# Designing a nanobody against an Oscillospiraceae thioesterase superfamily protein

The target is a thioesterase superfamily protein from Oscillospiraceae: MHMGKSYQVSAKVDEGMLASALGSGDVGVLATPVMLSLMEQAACACVQDCLKEGETTVGAQIDLAHISAVPAGMEITATAEIIKIEGKKVLFKIFCEDREGIVGKGTHLRLIVNRDKFQQRAAAKVK

The starting nanobody, numbered sequentially rather than by an antibody scheme: DVQLVESGGGLVQPGGSLRLSCAASESLSGFNWMAWYRQGPGEQRELVAVILAYNATLYADSVKGRFTISRDNAKNMVYLLMSNLRPEDTAVYYCNRGGRGPWGQGTQVTVSS

Co-folded model of the target and the binder:
């Protein structure tokens, strides 16, 4: 794991990814939560081979600007790049592009945690 | 818990094509990180391609433009279409969830020069 490491994921926007389909608006354009999901997937992929046995990462913070609308049928690419590593904290620059340019950008903080302990603590809330 | 069985490997000439299949014993609809890895002779296992939520994909630089990962959730299948094969693509190919064991037997792809 090192500063500047980056991973990209690409997807073609389909009808199920639209704001109107998710209910996060009524316009037929790429939903902000879907764009963010792709950015998080890129961040997860970026750190996966650097984790110790029993470790995972969880999302802790998002700062995101959705700059441009994308219709169904266009391909988008989400990139996550490590810009700071501080103990168990990994800070990413995140951005998404289509063939015309930047669609969204921001930052994302992930925390390295023990997978089983984190899951057990969360599950205890259902008591 | 899900058993993953790779198939479709074989011997092919440089420039040829193969389609690898990964059959799951149970539904894959609840897990969206499916990947192909490969391990060449004397090499470490390396990531080749990933298919994620929203059919988002990621490819290793060495295979971009030549390989295509896809899935069919109705059949519980993941595929790797390999085109324009090179001798460097010779390896045992593995399908896996999340990139951690247990690993199956894999399927051998041999590109003869």
């Amino acid at each position: 794991m090192h500063m500047g490491k980056s991973y990209q994921v690409s997807a073609k926007v389909d009808e199920g990814m639209l704001a109107s389909a998710l209910g996060s608006g009524d316009v037929g354009v790429l939903a902000t939560p879907v764009m963010l999901s792709l950015m998080e997937q890129a961040a997860c992929a970026c750190v996966q081979d650097c984790l110790k046995e029993g470790e995972t990462t969880v999302g802790a913070q998002i700062d995101l600007a959705h700059i441009s609308a994308v219709p169904a049928g266009m391909e988008i690419t989400a990139t996550a790049e490590i810009i700071k590593i501080e103990g168990k904290k990994v800070l990413f620059k995140i951005f998404c592009e289509d063939r015309e340019g930047i669609v969204g950008k921001g930052t994302h903080l992930r925390l390295i945690v023990n997978r089983d302990k984190f899951q057990q603590r969360a599950a205890a809330k259902v008591k | 818990d899900v058993q993953l069985v790779e198939s479709g490997g074989g011997l092919v000439q440089p420039g040829g094509s193969l389609r690898l299949s990964c059959a799951a014993s149970e539904s894959l609809s609840g897990f969206n990180w499916m990947a192909w890895y490969r391990q060449g002779p004397g090499e470490q296992r390396e990531l080749v391609a990933v298919i994620l939520a929203y059919n988002a994909t990621l490819y290793a630089d060495s295979v971009k433009g030549r390989f295509t990962i896809s899935r069919d959730n109705a059949k519980n299948m993941v595929y790797l279409l390999m085109s324009n094969l090179r001798p460097e693509d010779t390896a045992v190919y593995y399908c896996n969830r999340g990139g951690r064991g247990p690993w199956g037997q894999g399927t051998q792809v041999t590109v003869s020069s």

All structures and binding effects here are computed predictions, not laboratory measurements.

## Trial 1: L52F + G98S

The binder's Leu52, in CDR2, rests against target Val9 and Gln41, while Gly98, in CDR3, hydrogen-bonds through its backbone to target Gln48. Once L52F + G98S is made, the predicted interaction is strengthened, and this variant becomes the parent, the design that the next trial builds on.

Phe52 keeps the same partners, and Ser98 only grazes Gln48. Binder Ala56 trades Val9 for Leu38 and Arg100 settles against target Arg115, while Ala53 loses its backbone bond to Gln41 and Tyr54 leaves Leu38. The larger ring may fill its space better, though Ser98 could also contribute.

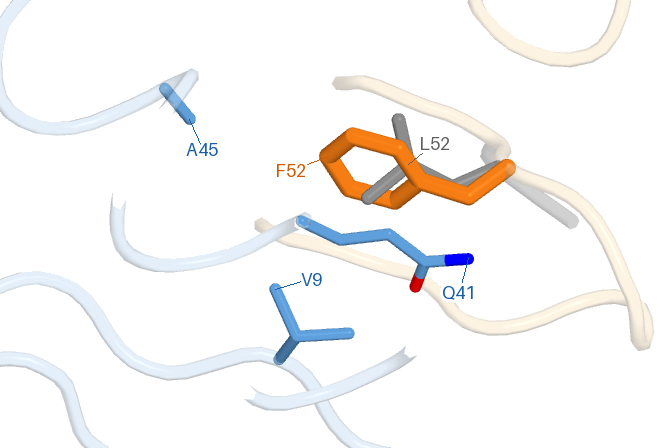
L52F beside target Val9, Gln41 and Ala45, with the old side chain gray, the new one orange and target residues blue. Only one of the repeated predictions is pictured each time, with dashes for its possible hydrogen bonds; a bond that most other predictions lack is treated as absent in the text.

## Trial 2: L58M + S98Y

The binder's Leu58 lies on Tyr7 and Val9 in a target strand, and Ser98 brushes Gln48. Predicted binding after L58M + S98Y deteriorates, so the parent stays.

Met58 keeps Tyr7 but exchanges Val9 for Ala45, Tyr98 makes a backbone bond to Gln48, and Ala56 loses Leu38. Branched leucine may fit this strand better than flexible methionine.

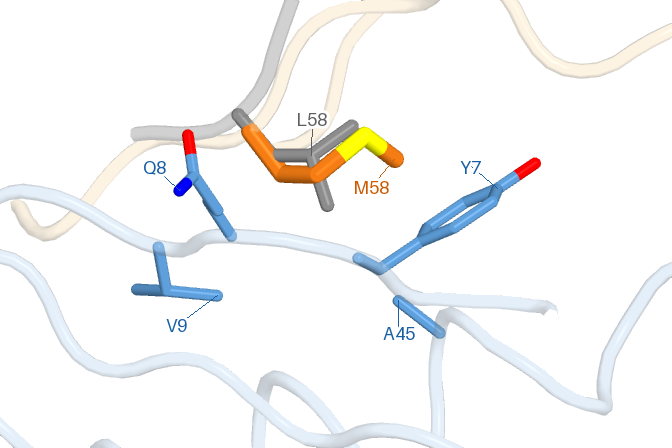
L58M with target Tyr7, Gln8, Val9 and Ala45.

## Trial 3: F52L + L58P

Both binder residues touch target Val9, with Phe52 also meeting Gln41 and Leu58 meeting Tyr7. The model suggests that F52L + L58P greatly loosens binding relative to the parent.

No reliable docked arrangement emerges. Leucine served at 52 in the starting design, so suspicion falls more on proline, which lacks a backbone NH and could distort the binder's strand.

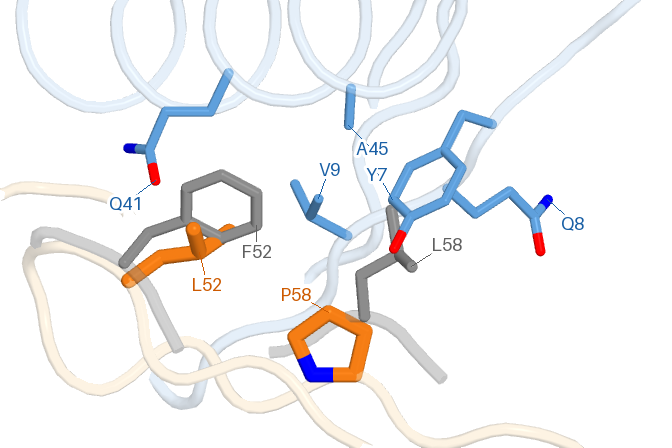
L58P and F52L with target Tyr7, Gln8, Val9, Gln41 and Ala45.

## Trial 4: W33F + Y54E

Trp33, in the binder's CDR1, covers Cys44, Ala45 and Gln48 on a target helix, and Tyr54 leans on target Met17 and Val34. In the prediction, W33F + Y54E appears to compromise binding severely.

The variant cannot be placed with confidence. Phenylalanine offers less surface than tryptophan, and glutamate would bring charge to a greasy patch. Either could be responsible.

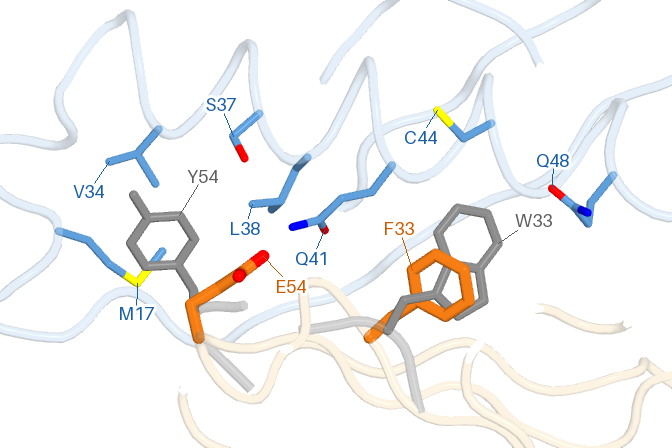
Y54E and W33F laid onto the parent's pose, near target Met17, Val34, Cys44 and Gln48.

## Trial 5: A53D + A56Q

These small CDR2 residues sit by a target helix, Ala53 just reaching Gln41 and Ala56 touching Leu38. The A53D + A56Q variant's predicted grip is far looser than before.

Its position on the target is uncertain. Both replacements are larger and more polar, and the loop may lack room for them.

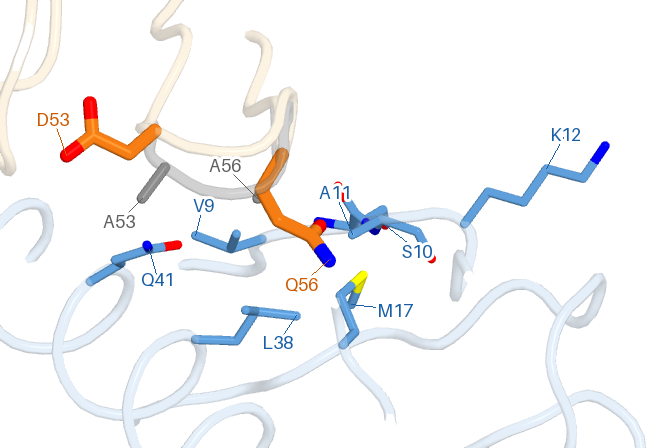
A56Q and A53D laid onto the parent's pose, near target Val9, Ala11, Leu38 and Gln41.

## Trial 6: F52D + Y54E

The binder's Phe52 contacts Val9 and Gln41, and Tyr54 contacts Met17 and Val34. Once F52D + Y54E is made, the modeled interaction is badly undermined.

No dependable complex is predicted. Swapping aromatic rings for carboxylates probably sacrifices hydrophobic burial while adding charges that are costly to take out of water.

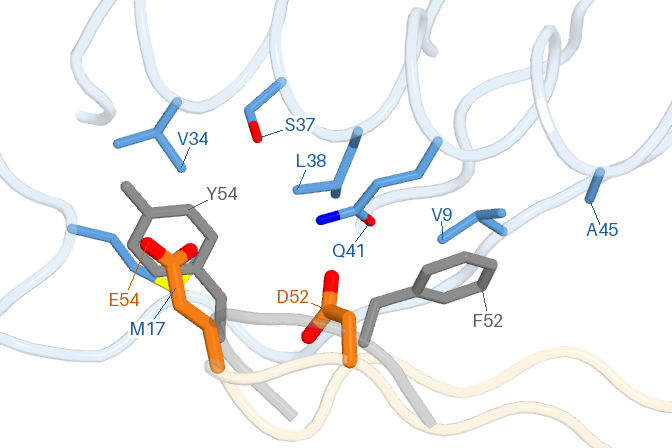
Y54E and F52D laid onto the parent's pose, near target Val9, Met17, Val34 and Gln41.

## Trial 7: A56S + T57Q

The binder's Ala56 touches Leu38, and Thr57 forms a backbone-to-backbone hydrogen bond with target Ser10. Predicted binding after A56S + T57Q improves, and both substitutions enter the parent.

Ser56 keeps Leu38, adds Ala11 and hydrogen-bonds to Gln41, while Ala53 regains its backbone bond to Gln41. Gln57 preserves the Ser10 link. A small hydroxyl satisfying the target's amide is a plausible explanation, although neither substitution is tested alone.

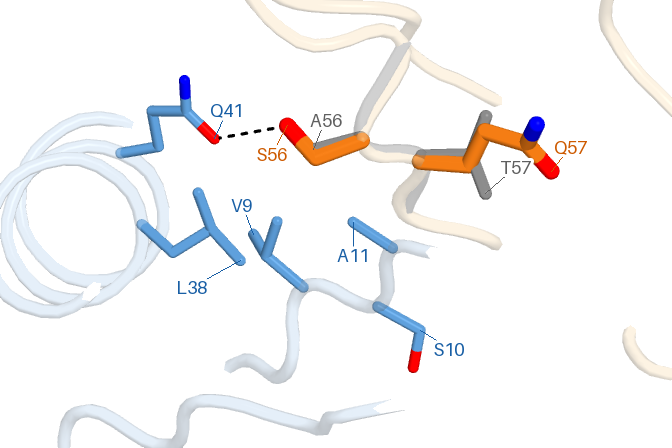
A56S and T57Q with target Val9, Ser10, Ala11, Leu38 and Gln41.

## Trial 8: Y54L + S98K

In the new parent, Tyr54 still meets Met17 and Val34, and Ser98 has a backbone bond to Gln48. The modeled complex suggests that Y54L + S98K loosens binding sharply.

Leu54 only skims Met17, Val34, Ser37 and Leu38, and Lys98 makes slight contact with Gln48 in place of the bond. Leucine may be too short for this patch, so being hydrophobic is perhaps not enough.

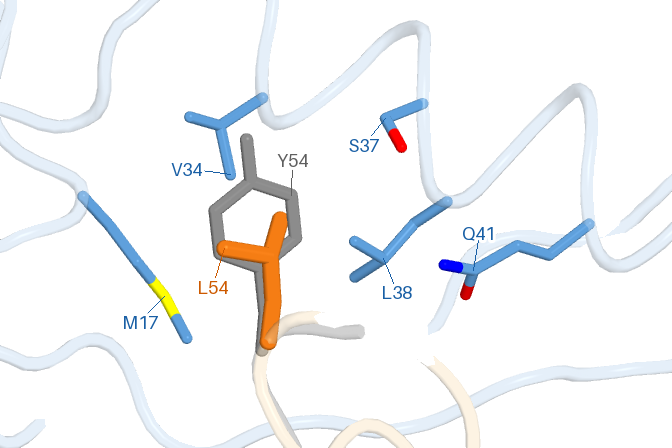
Y54L with target Met17, Val34, Ser37, Leu38 and Gln41.

## Trial 9: F52S + Y54F

This pair returns to the binder's Phe52, against Val9 and Gln41, and Tyr54, against Met17 and Val34. According to the prediction, F52S + Y54F compromises binding heavily.

The model finds no convincing placement. Serine would leave a gap over Val9, which seems more drastic than removing tyrosine's hydroxyl, but the effects cannot be separated.

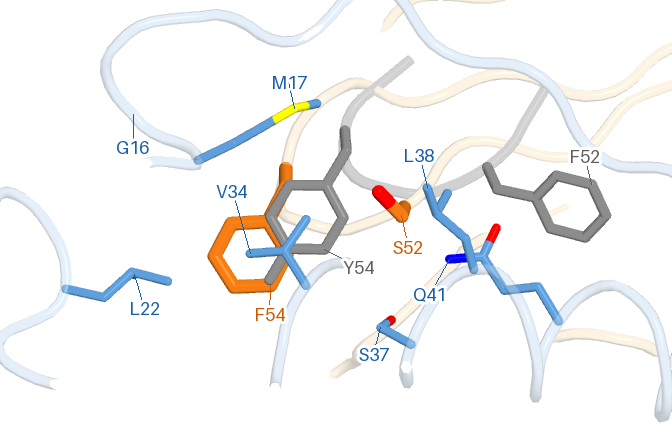
Y54F and F52S near target Met17, Val34, Leu38 and Gln41.

## Trial 10: Y54F + S56Y

The binder's Tyr54 touches Met17 and Val34, while Ser56 nestles against Ala11 and Leu38 and bonds to Gln41. The Y54F + S56Y variant's computed grip is much looser than the parent's.

The docking is again unreliable. Tyrosine may overcrowd serine's niche, though Y54F, shared with trial 9, remains a suspect.

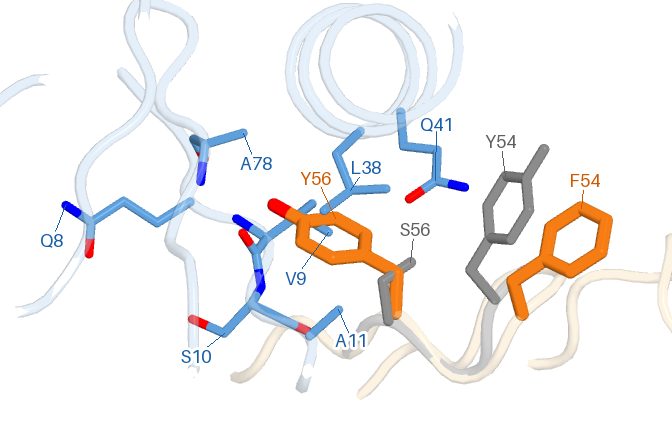
Y54F and S56Y laid onto the parent's pose, near target Val9, Ala11, Leu38 and Gln41.

## Trial 11: F52Y + S56Q

Both binder residues engage target Gln41, Phe52 by packing and Ser56 by a hydrogen bond. Once F52Y + S56Q is made, the predicted interaction is greatly weakened.

There is no trustworthy pose to inspect. Glutamine at 56 also featured in trial 5 and may be too long, while the added hydroxyl at 52 might lack a partner.

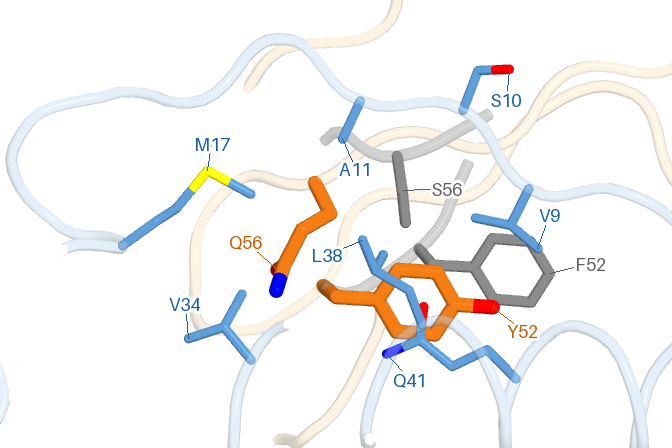
S56Q and F52Y near target Val9, Ala11, Leu38 and Gln41.

## Trial 12: F52L + R100Y

The binder's Phe52 sits on Val9 and Gln41, and Arg100, in CDR3, lies against target Arg115 despite their shared positive charge. Predicted binding after F52L + R100Y deteriorates steeply.

No clear binding arrangement results. Any relief of charge repulsion seems outweighed by losing the ring at 52, the arginine's packing, or both.

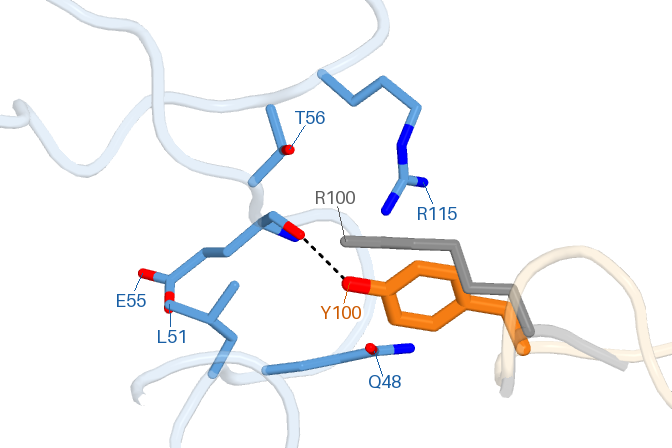
R100Y with target Gln48, Leu51, Glu55, Thr56 and Arg115.

## Trial 13: W33M + R100W

The binder's Trp33 spans Cys44, Ala45 and Gln48, and Arg100 adjoins Arg115. The model suggests that W33M + R100W leaves binding far looser than in the parent.

Met33 makes no lasting contact, and Trp100 only brushes Gln48, Leu51 and Arg115. A thin side chain probably cannot replace the broad indole on this helix.

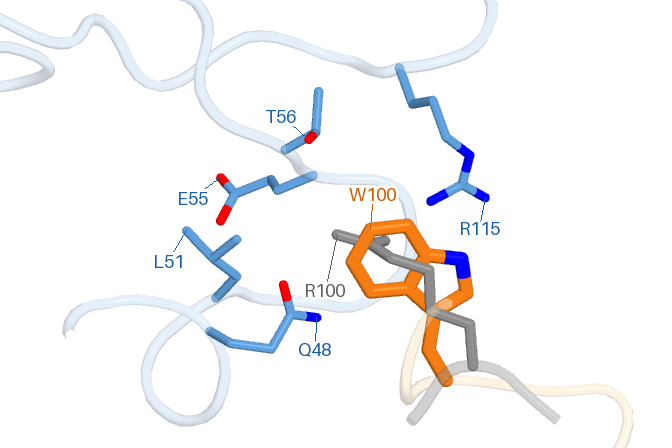
R100W with target Gln48, Leu51, Glu55, Thr56 and Arg115.

## Trial 14: N32G + S98P

Asn32, in the binder's CDR1, has no consistent target contact, and Ser98 bonds through its backbone to Gln48. In the prediction, N32G + S98P appears to boost binding, and the variant becomes the parent.

Pro98 now rests against Gln48 instead of bonding to it, and Gly32 stays clear of the target. Proline may stiffen CDR3 in a useful shape, or glycine may ease the backbone beside Trp33. The contacts alone do not settle it.

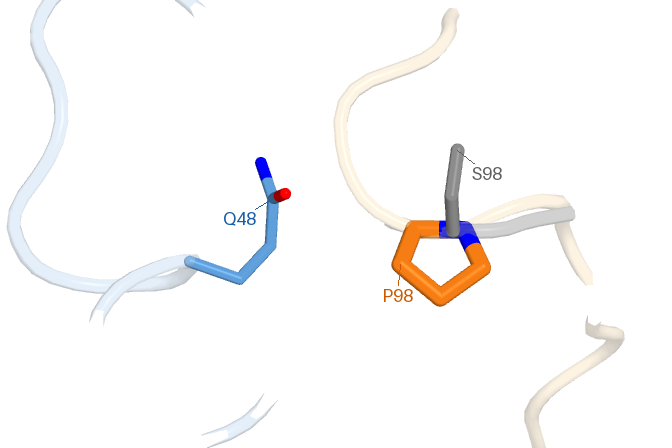
S98P with target Gln48.

## Trial 15: G30N + A53T

The binder's Gly30, in CDR1, makes no regular contact, and Ala53 has a backbone bond to Gln41. The G30N + A53T variant's predicted grip is about the same as before, so the parent is kept.

Asn30 remains off the interface. Thr53 retains the backbone bond and adds another hydrogen bond to Gln41, which may merely repay the cost of shedding water.

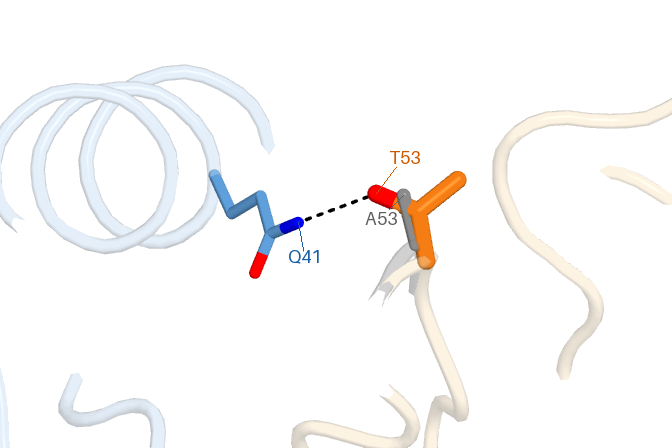
A53T with target Gln41.

## Trial 16: Y54R + L58H

The binder's Tyr54 contacts Met17 and Val34, and Leu58 now lies along Tyr7, Gln8 and Val9. Once Y54R + L58H is made, the computed interaction is severely undermined.

Arg54 keeps both partners. His58 keeps Tyr7 and bonds to the Gln8 backbone but gives up Val9. Elsewhere Phe52 gains Ala45, Ser56 loses Ala11 and Pro98 loses Gln48. Polar groups probably suit these largely nonpolar patches poorly, even when they reach them.

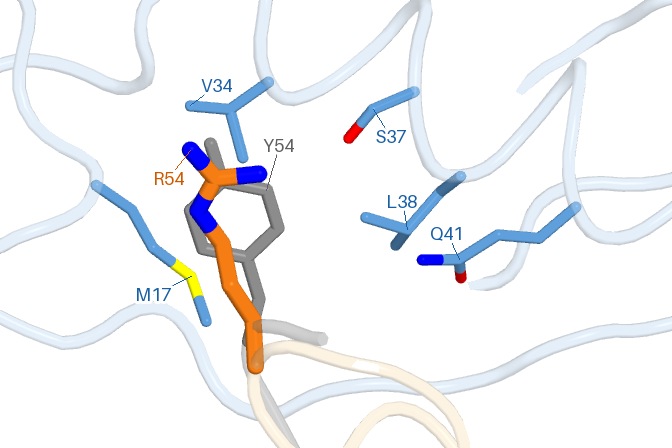
Y54R with target Met17, Val34, Ser37, Leu38 and Gln41.

## Trial 17: S56N + L58F

The binder's Ser56 sits among Ala11, Leu38 and Gln41, and Leu58 covers Tyr7 through Val9. Predicted binding after S56N + L58F falls far below the parent's.

The complex is too uncertain to read. Both side chains grow, and either could push CDR2 away from the target strand.

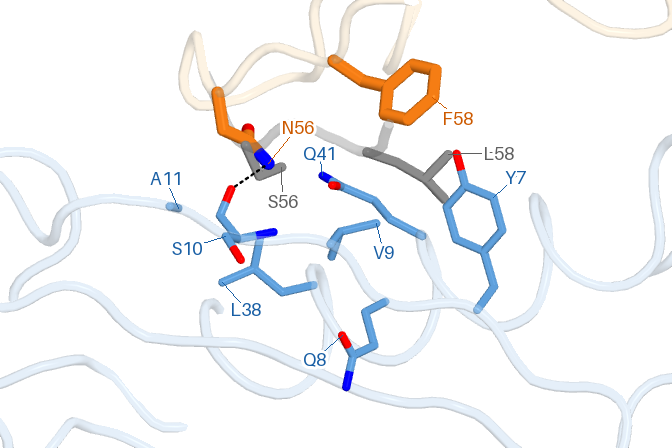
S56N and L58F near target Tyr7, Val9, Ala11, Leu38 and Gln41.

## Trial 18: G99D + R100I

In the parent's CDR3, Gly99 hydrogen-bonds through its backbone to target Arg115, and Arg100 sits near that same positive charge. The modeled complex suggests that G99D + R100I loosens binding greatly.

Asp99 forms a salt bridge with Arg115 and touches Gln48, but Ile100 has no stable contact, and Trp33 loses Cys44 and Gln48. The improved charge pairing seems to come at the expense of the tryptophan's fit.

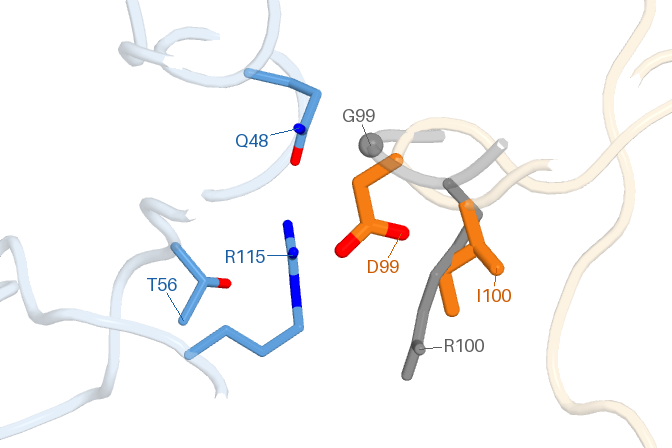
G99D and R100I with target Gln48, Thr56 and Arg115.

## What this target wants from a binder

The best design comes from trial 14 and carries N32G + L52F + A56S + T57Q + G98P relative to the start. It is predicted to bind far better than the starting nanobody, with a confidently modeled interface.

Its sequence is: DVQLVESGGGLVQPGGSLRLSCAASESLSGFGWMAWYRQGPGEQRELVAVIFAYNSQLYADSVKGRFTISRDNAKNMVYLLMSNLRPEDTAVYYCNRPGRGPWGQGTQVTVSS

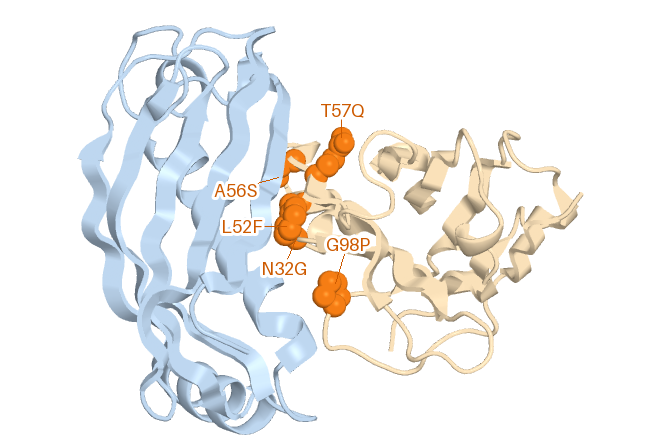
The final complex, with the target pale blue, the binder pale orange and side chains that differ from the start as orange spheres.

Substitutions always came in pairs, so preferences at single positions are inferences. CDR2 carries most of the interface, and the predictions favor phenylalanine at binder position 52 against target Val9 and Gln41, tyrosine at 54 against Met17 and Val34, and leucine at 58 along Tyr7 to Val9. Between these, they favor small residues: alanine or threonine at 53 and serine at 56, hydrogen-bonding to Gln41. Position 57 holds target Ser10 through its backbone, with either threonine or glutamine.

Outside CDR2, the predictions favor tryptophan at 33 over Cys44, Ala45 and Gln48, with glycine beside it at 32. In CDR3 they favor proline at 98 against Gln48, glycine at 99 bonding to Arg115, and keeping Arg100 despite the neighboring positive charge.

They disfavor shrinking the aromatic residues, placing charge at 52 or 54, going larger than serine at 56, and replacing Leu58. They also give no reason to pursue a new hydrogen bond or salt bridge when it costs existing packing.